The site poses a mixed chemical problem: its β-strands and loops expose greasy side chains among charged ones, so a binder must cover the former without stranding the latter away from water. The target is a DUF3224 domain-containing protein from Xanthomonadales, and the binder is a 92-residue minibinder. All structures and binding outcomes here are computed, and none has been measured.

Target sequence: MFMSTHAKGQFDVKLTPQAAEDGVGHPSIGRLGLFKQFHGDIEGVAHGQMLGVRTAVEGSAGYVAIDHVEASVHGRRGTFVLQHSGTMRQGQMSLVVTVVPDSGTDELTGLRGRLDIQIVDGKHYYDFAYELPSA

Starting binder: DDDDDLSDDERARIQTLIDYVFLGIMELLGSAIGEFGPLFMTEETRREAVRRISEDELLEIIDEVDDIARVRRRIRRRVRRRMLAFYREVHR

Structure prediction before any mutation:
């Protein structure tokens, strides 16, 4: 049984369109580079990529993403990987962001967690509920 | 008109490029958008974004997207046409 610890703060994010190679993927799939700068209880950066698709129904879309994070979490330093599964169904958003199993390194070895994101007035707030192995 | 002769793949590609244009607009405006940004922009959000830029800024963003995407002239022309029509509607 784990008791989750919560790391909170904000991040900045930059999305960079990427070209599709001939014969790779599908024209409907957007491919974007991701860069994030974390502030607050998490301090560091993430580099990642996303794939996204809009459907024929207005307000319906989906994306997946992988972020490689180099950061401290409450002062513990290391790297870890986040995976995203996000959907919008006619304007209703659903997002799951979790730590890829066994992706934590150094002081973050064994890290498990999920990251909640809220966007308020263009600012990205996170609440990272995480667990580290009992010391 | 010209849209009637587009394949399903061409229509999908045009929409993807339009999403890239809106990403460029939001970046120009200094608005933070997450991974959901261009995919999940509402019509109201698109209108507000376009209202806040000039036609010259829009054309520059379209040119940048065209350079990144390396699409055929036929697709590039339609993206430009649709975005300018939308711009002019919003600014009328």
């Amino acid at each position: 049984m784990f008791m989750s610890t919560h790391a909170k703060g904000q991040f900045d994010v930059k999305l960079t369109p990427q070209a599709a190679e001939d014969g790779v993927g599908h024209p409907s799939i957007g491919r974007l580079g991701l860069f994030k700068q974390f502030h607050g209880d998490i301090e560091g950066v993430a580099h990642g990529q996303m794939l996204g698709v809009r459907t024929a129904v207005e307000g319906s879309a989906g994306y997946v993403a992988i972020d490689h994070v180099e950061a401290s979490v409450h002062g513990r330093r290391g790297t870890f990987v986040l995976q995203h599964s996000g959907t919008m169904r006619q304007g209703q958003m659903s997002l799951v962001v979790t730590v890829v199993p066994d992706s934590g390194t150094d002081e973050l070895t064994g890290l498990r967690g999920r990251l909640d994101i809220q966007i308020v007035d263009g600012k990205h707030y996170y609440d990272f509920a995480y667990e580290l192995p009992s010391a | 008109d010209d849209d009637d002769d587009l394949s399903d793949d061409e229509r999908a590609r045009i929409q993807t490029l339009i999403d890239y244009v809106f990403l460029g607009i939001m970046e120009l405006l200094g608005s933070a958008i997450g991974e959901f940004g261009p995919l999940f922009m509402t019509e109201e959000t698109r209108r507000e974004a376009v209202r806040r830029i000039s036609e010259d800024e829009l054309l520059e963003i379209i040119d940048e997207v065209d350079d990144i995407a390396r699409v055929r002239r036929r697709i590039r022309r339609r993206v430009r046409r649709r975005m300018l029509a939308f711009y002019r509607e919003v600014h009328r």

Replacements are always in the binder, and target residues are identified as such. Each step is compared with the working design, the best so far.

## Step 1: Tyr20 and Ile33

Problem. Tyr20, in helix 1, rests on target Pro17, Gly30 and Leu32 and hydrogen-bonds to the backbone of target Gln18 and Arg31. Ile33, in the binding loop, touches target Leu15. What does Tyr20→Gln/Ile33→Trp do to predicted binding?

Solution. It impairs it severely, leaving no reliable pose. Losing the ring or crowding the loop could each be responsible.

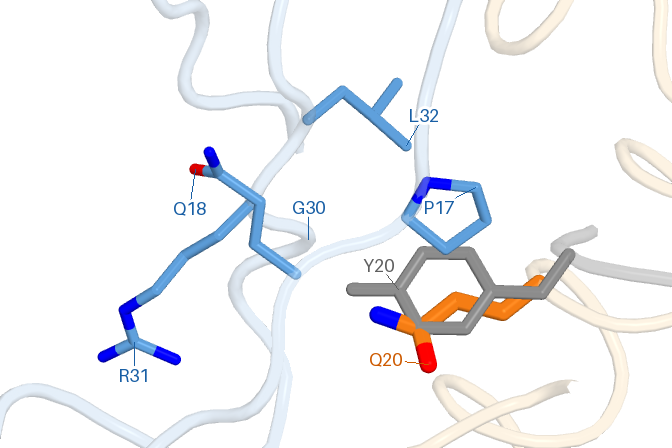
Tyr20→Gln near target Pro17, Gly30 and Leu32, with the old side chain gray, the new one orange and target residues blue. Dashes in these pictures mark polar contacts in a single prediction; a bond that most other predictions lack is treated as absent in the text.

## Step 2: Ala32 and Glu35

Problem. In the loop, Ala32 touches target Gly122. Glu35 pairs with target Lys36 and lies against target Leu34, Met50, Tyr63 and His84, near the like-charged Asp67. Would adopting Ala32→Tyr/Glu35→Leu improve predicted binding?

Solution. No, it is a lateral change. Tyr32 only grazes target Gly122, Leu35 keeps target Tyr63 and His84, and binder Gly34 loses a backbone hydrogen bond. Relief from repulsion may offset the lost salt bridge.

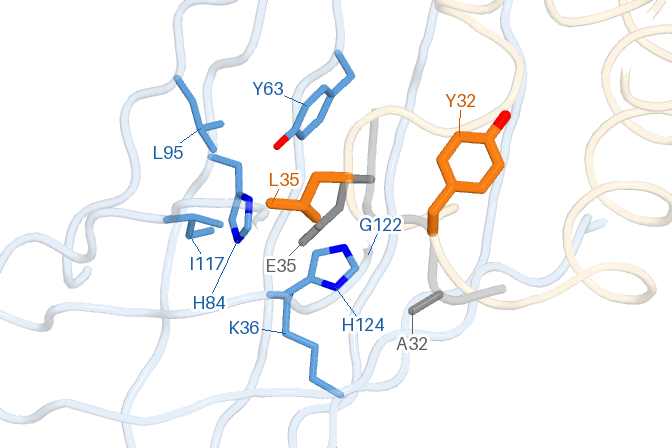
Ala32→Tyr/Glu35→Leu with target Lys36, Tyr63, His84 and Gly122.

## Step 3: Gly34

Problem. The backbone of loop residue Gly34 hydrogen-bonds to target His124. Is the Gly34→Ala variant predicted to bind worse?

Solution. Yes, far worse, and its placement becomes uncertain. The loop may favor glycine's flexibility, at least with these neighbors.

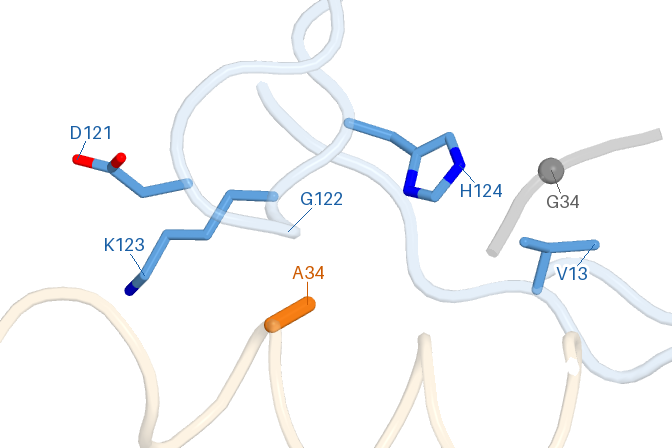
Gly34→Ala laid onto the earlier pose, near target Val13 and His124.

## Step 4: Thr16

Problem. Thr16, in helix 1, hydrogen-bonds to the backbone of target Pro27. What does Thr16→Val do to predicted affinity?

Solution. It raises it, and the variant becomes the working design. Val16 settles against target Ser28 and Gly30. Valine resembles threonine in shape but has no hydroxyl to strip of water, which may outweigh losing both this hydrogen bond and that of binder Gly34.

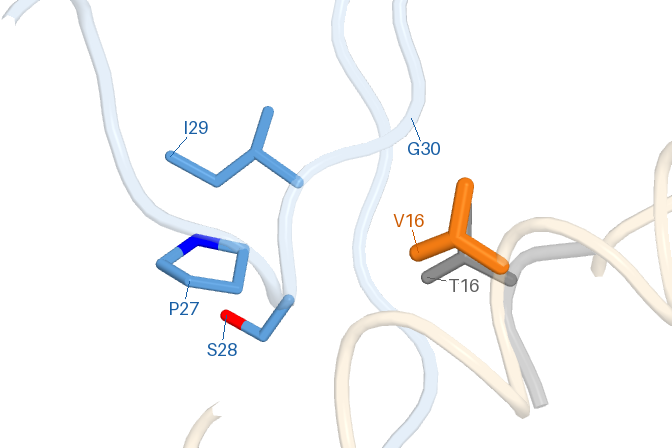
Thr16→Val beside target Pro27, Ser28 and Gly30.

## Step 5: Glu27 and Phe40

Problem. Glu27, in helix 1, forms a salt bridge with target Lys14, while loop residue Phe40 covers target Ala61 and Met88. How does Glu27→Gln/Phe40→Thr affect modelled binding?

Solution. It improves it, and both replacements carry forward. Gln27 hydrogen-bonds to the backbone of target Leu15, and Thr40 touches target Gly59 and Met88. Binder Tyr20 loses its bond to target Gln18, but binder Phe36 now reaches target Thr87 and Met88, perhaps using the freed space. Neither replacement can be credited alone.

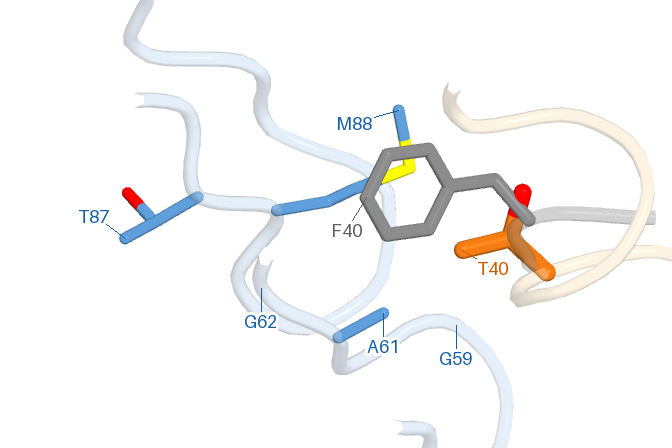
Phe40→Thr near target Gly59, Ala61 and Met88.

## Step 6: Ala69

Problem. Ala69, in helix 3, just brushes target Ala19. Would switching to Ala69→Gln be expected to improve binding?

Solution. No, it is a large setback, with no dependable pose. So faint a contact does not explain the result.

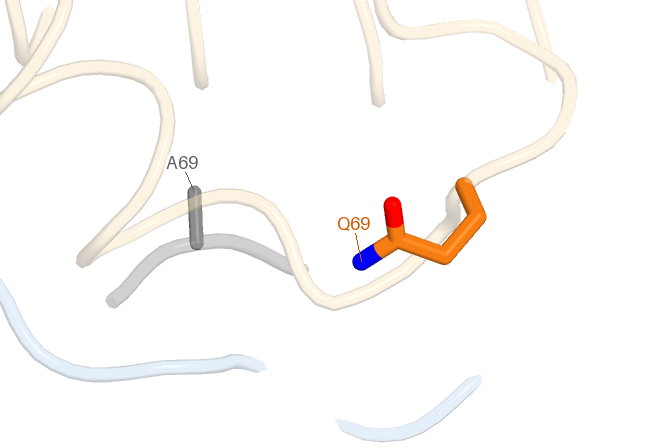
Ala69→Gln laid onto the earlier pose, with no target residue close enough to draw.

## Step 7: Ile33

Problem. Ile33 now only skims target Val13, Leu15 and His124. Is the Ile33→Val variant computed to bind worse?

Solution. Yes, it is worse. Yet Val33 meets target Leu15 and makes a backbone hydrogen bond to target His124, so the contacts leave the decline unexplained.

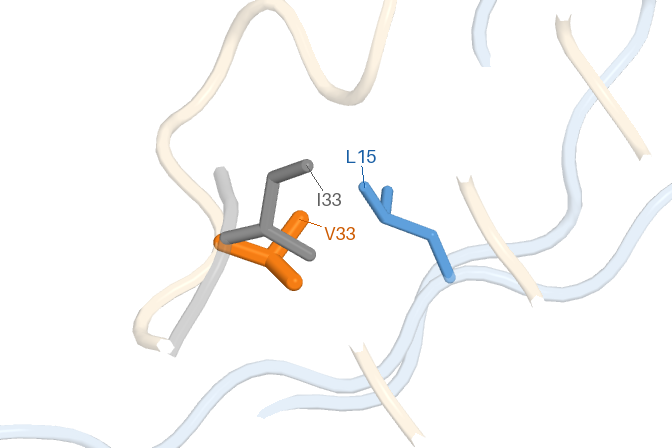
Ile33→Val beside target Leu15.

## Step 8: Asp9

Problem. Asp9, early in helix 1, leans on target Pro27. What does Asp9→Phe do to expected affinity?

Solution. Nothing meaningful, so the working design stands. Phe9 touches the same proline, probably too near the rim for a ring to bury much surface.

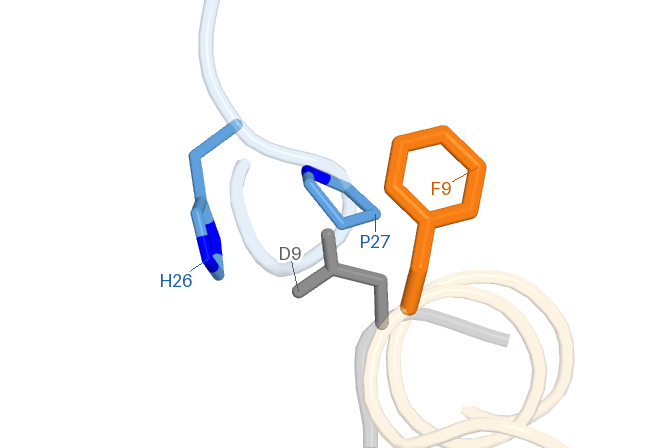
Asp9→Phe next to target His26 and Pro27.

## Step 9: Arg13, Glu35 and Phe36

Problem. Arg13, in helix 1, touches target Pro27, and Glu35 pairs with target Lys36. Phe36 spans target Tyr63, Gly86, Thr87, Met88 and Met93. How does predicted binding respond to Arg13→Leu/Glu35→Asp/Phe36→Gln?

Solution. It is badly impaired. Leu13 hardly reaches the proline. Asp35 keeps the salt bridge and hydrogen-bonds to target His84, but leaves target Leu34 and Met50. Gln36 retains only target Tyr63 and Met93. Reduced nonpolar cover is a plausible shared cause.

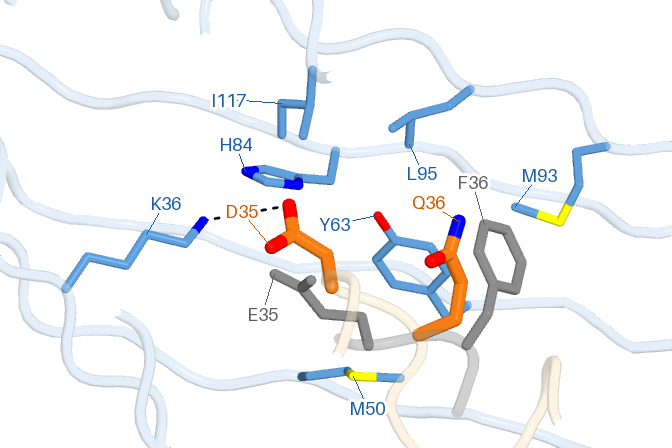
Glu35→Asp/Phe36→Gln among target Lys36, Tyr63, His84 and Met93.

## Step 10: Asp9, Ala12 and Leu39

Problem. In helix 1, Asp9 touches target Pro27 and Ala12 touches target Ser28. Loop residue Leu39 lies over target Gly52, Val53 and Ala61. Would Asp9→Glu/Ala12→Ile/Leu39→Gln give a better binder in the model?

Solution. No, it is a major setback. Glu9 and Ile12 both touch target Pro27, which binder Arg13 leaves. Gln39 trades its patch for target Arg54. A polar amide probably suits that patch poorly, though its effect is not isolated.

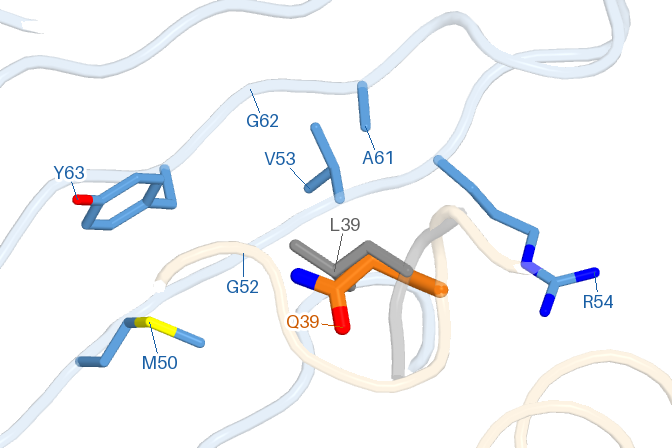
Leu39→Gln near target Gly52, Val53, Arg54 and Ala61.

## Step 11: Arg13, Leu23 and Glu35

Problem. Arg13 meets target Pro27, Leu23 in helix 1 covers target Leu15 and Pro17, and Glu35 pairs with target Lys36. Is Arg13→Ala/Leu23→Lys/Glu35→Asp predicted to weaken binding?

Solution. Yes, greatly, and no credible pose emerges. Placing lysine's charge on a greasy surface may be costly, but either shortened side chain could contribute.

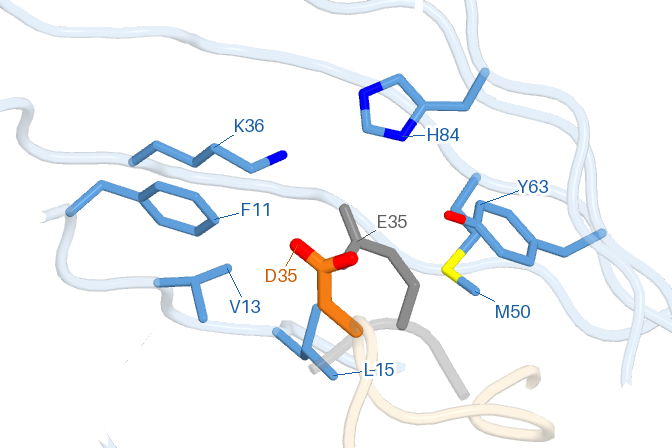
Glu35→Asp near target Lys36, Met50, Tyr63 and His84.

## Step 12: Ala32

Problem. Ala32 sits against target Gly122. What does Ala32→Lys do to computed affinity?

Solution. It lowers it sharply, and the pose is no longer trustworthy. Tyrosine was tolerated in step 2, so charge is a likelier cause than size, perhaps through repulsion from target Lys123.

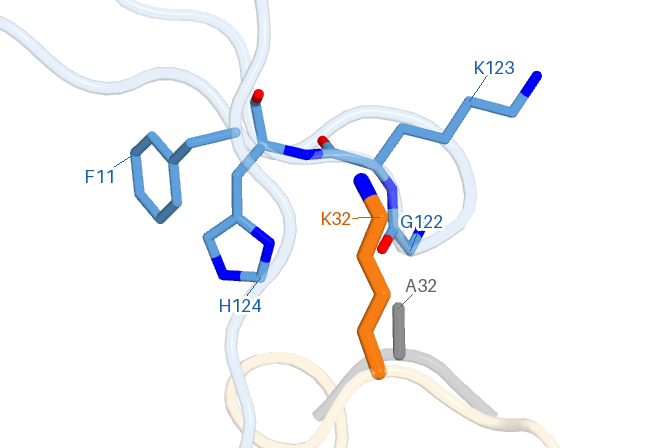
Ala32→Lys laid onto the earlier pose, beside target Gly122, Lys123 and His124.

## Step 13: Arg13, Gly34 and Leu39

Problem. Arg13 touches target Pro27, Gly34 now merely grazes target Val13, Leu15 and His124, and Leu39 covers target Gly52, Val53 and Ala61. What effect has Arg13→Met/Gly34→Ser/Leu39→Trp on predicted binding?

Solution. Essentially none, so the set is not kept. Met13 holds the proline, Ser34 brushes target Ile119, and Trp39 spreads across target Gly30, Leu32 and Met50 through Arg54. That broader cover may offset a cost from serine. Either way, glycine is not indispensable.

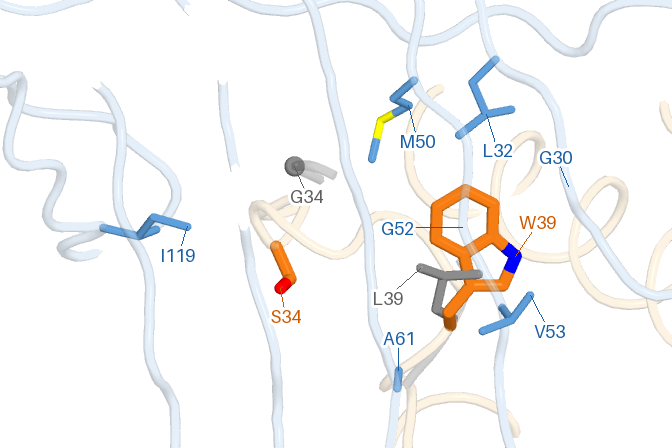
Gly34→Ser/Leu39→Trp with target Leu32, Met50, Val53 and Ile119.

## Step 14: Tyr20 and Ala69

Problem. Tyr20 rests on target Pro17 and Leu32 and hydrogen-bonds to the backbone of target Arg31. Ala69 skims target Ala19. Would Tyr20→Phe/Ala69→Gln be a predicted improvement?

Solution. No, it is a steep setback. The binder shifts: Phe20 lies on target Gly30, Leu32, Gly52 and Val53, while Gln69 finds no lasting partner. The hydroxyl may help position the helix, but Ala69→Gln alone was already very damaging.

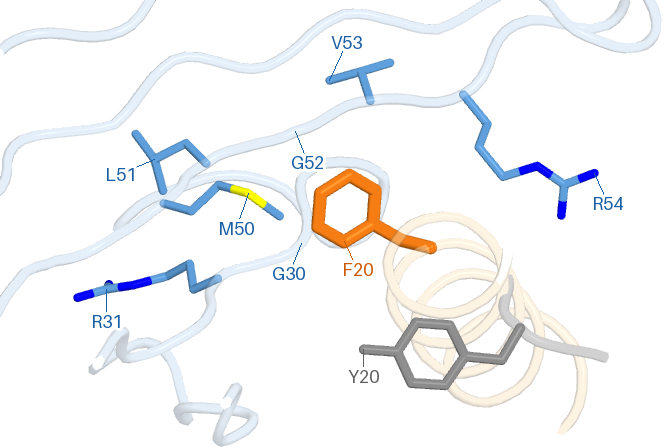
Tyr20→Phe near target Gly30, Arg31, Gly52 and Val53, with the old binder laid onto the new pose.

## Step 15: Asp8, Gln15 and Ile33

Problem. In helix 1, Asp8 has no stable target contact and Gln15 lies against target Arg54. Ile33 grazes target Val13, Leu15 and His124. Is Asp8→Ala/Gln15→Glu/Ile33→Val expected to bind worse?

Solution. No, it is better, and all three carry forward. Glu15 forms a salt bridge with target Arg54, Ala8 stays clear of the target, and Val33 makes the same faint contacts. Since Ile33→Val alone was unfavorable, the charge pair is the likeliest explanation, though it is not tested separately.

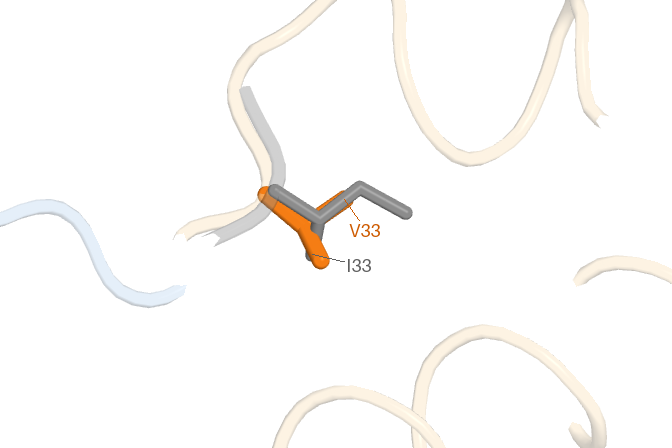
Ile33→Val, with no target residue close enough to draw.

## Step 16: Phe36 and Met41

Problem. Phe36 covers target Tyr63, Gly86, Thr87, Met88 and Met93, while loop residue Met41 has no persistent target contact. What does Phe36→Met/Met41→Phe do to predicted affinity?

Solution. It lowers it. Met36 gains target Ala61 but leaves target Gly86 and Thr87. The backbones of Phe41 and binder Pro38 hydrogen-bond to target Arg54, which loses its salt bridge with binder Glu15. Losing either the flat ring or that pairing could explain the drop.

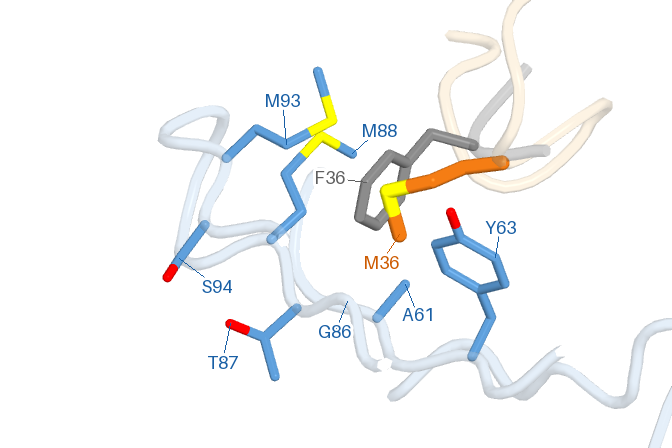
Phe36→Met among target Ala61, Tyr63, Met88 and Met93.

## What the target wants

The best design comes from step 15 and carries Asp8→Ala/Gln15→Glu/Thr16→Val/Glu27→Gln/Ile33→Val/Phe40→Thr. It is predicted to bind far better than the start, with a confidently modelled interface.

Final binder: DDDDDLSADERARIEVLIDYVFLGIMQLLGSAVGEFGPLTMTEETRREAVRRISEDELLEIIDEVDDIARVRRRIRRRVRRRMLAFYREVHR

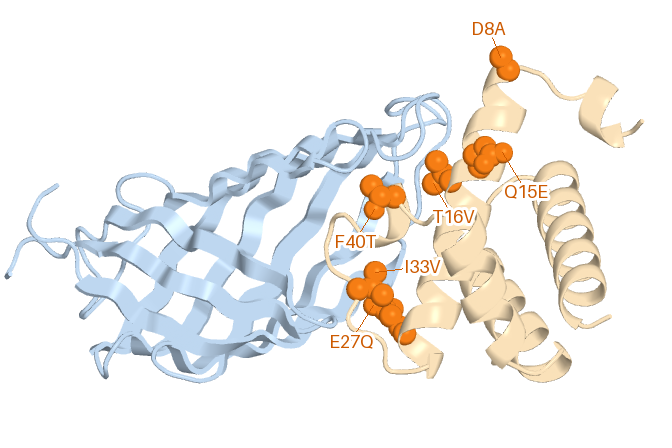
The final complex, with the target pale blue, the binder pale orange and side chains that differ from the start as orange spheres.

Along binder helix 1, the predictions favor a small nonpolar residue at position 16, beside target Ser28, the only gain traced to a single replacement. Less directly, they favor acids at 15 and 19 facing target Arg54, tyrosine at 20 and leucine at 23 over target Leu15, Pro17 and Leu32, and a hydrogen-bonding amide at 27.

In the binder's loop, they favor an aromatic ring at 36 against target Tyr63, Met88 and Met93, a hydrophobic residue at 39 over target Gly52 and Val53, and a small one at 40. Position 35 appears to need enough reach to cover target Tyr63, with charge possibly optional.

The predictions argue against lysine at binder position 32, alanine at 34 and glutamine at 69. On the evidence of combined replacements only, they also discourage polar or charged side chains at 23, 36 and 39, and aspartate at 35.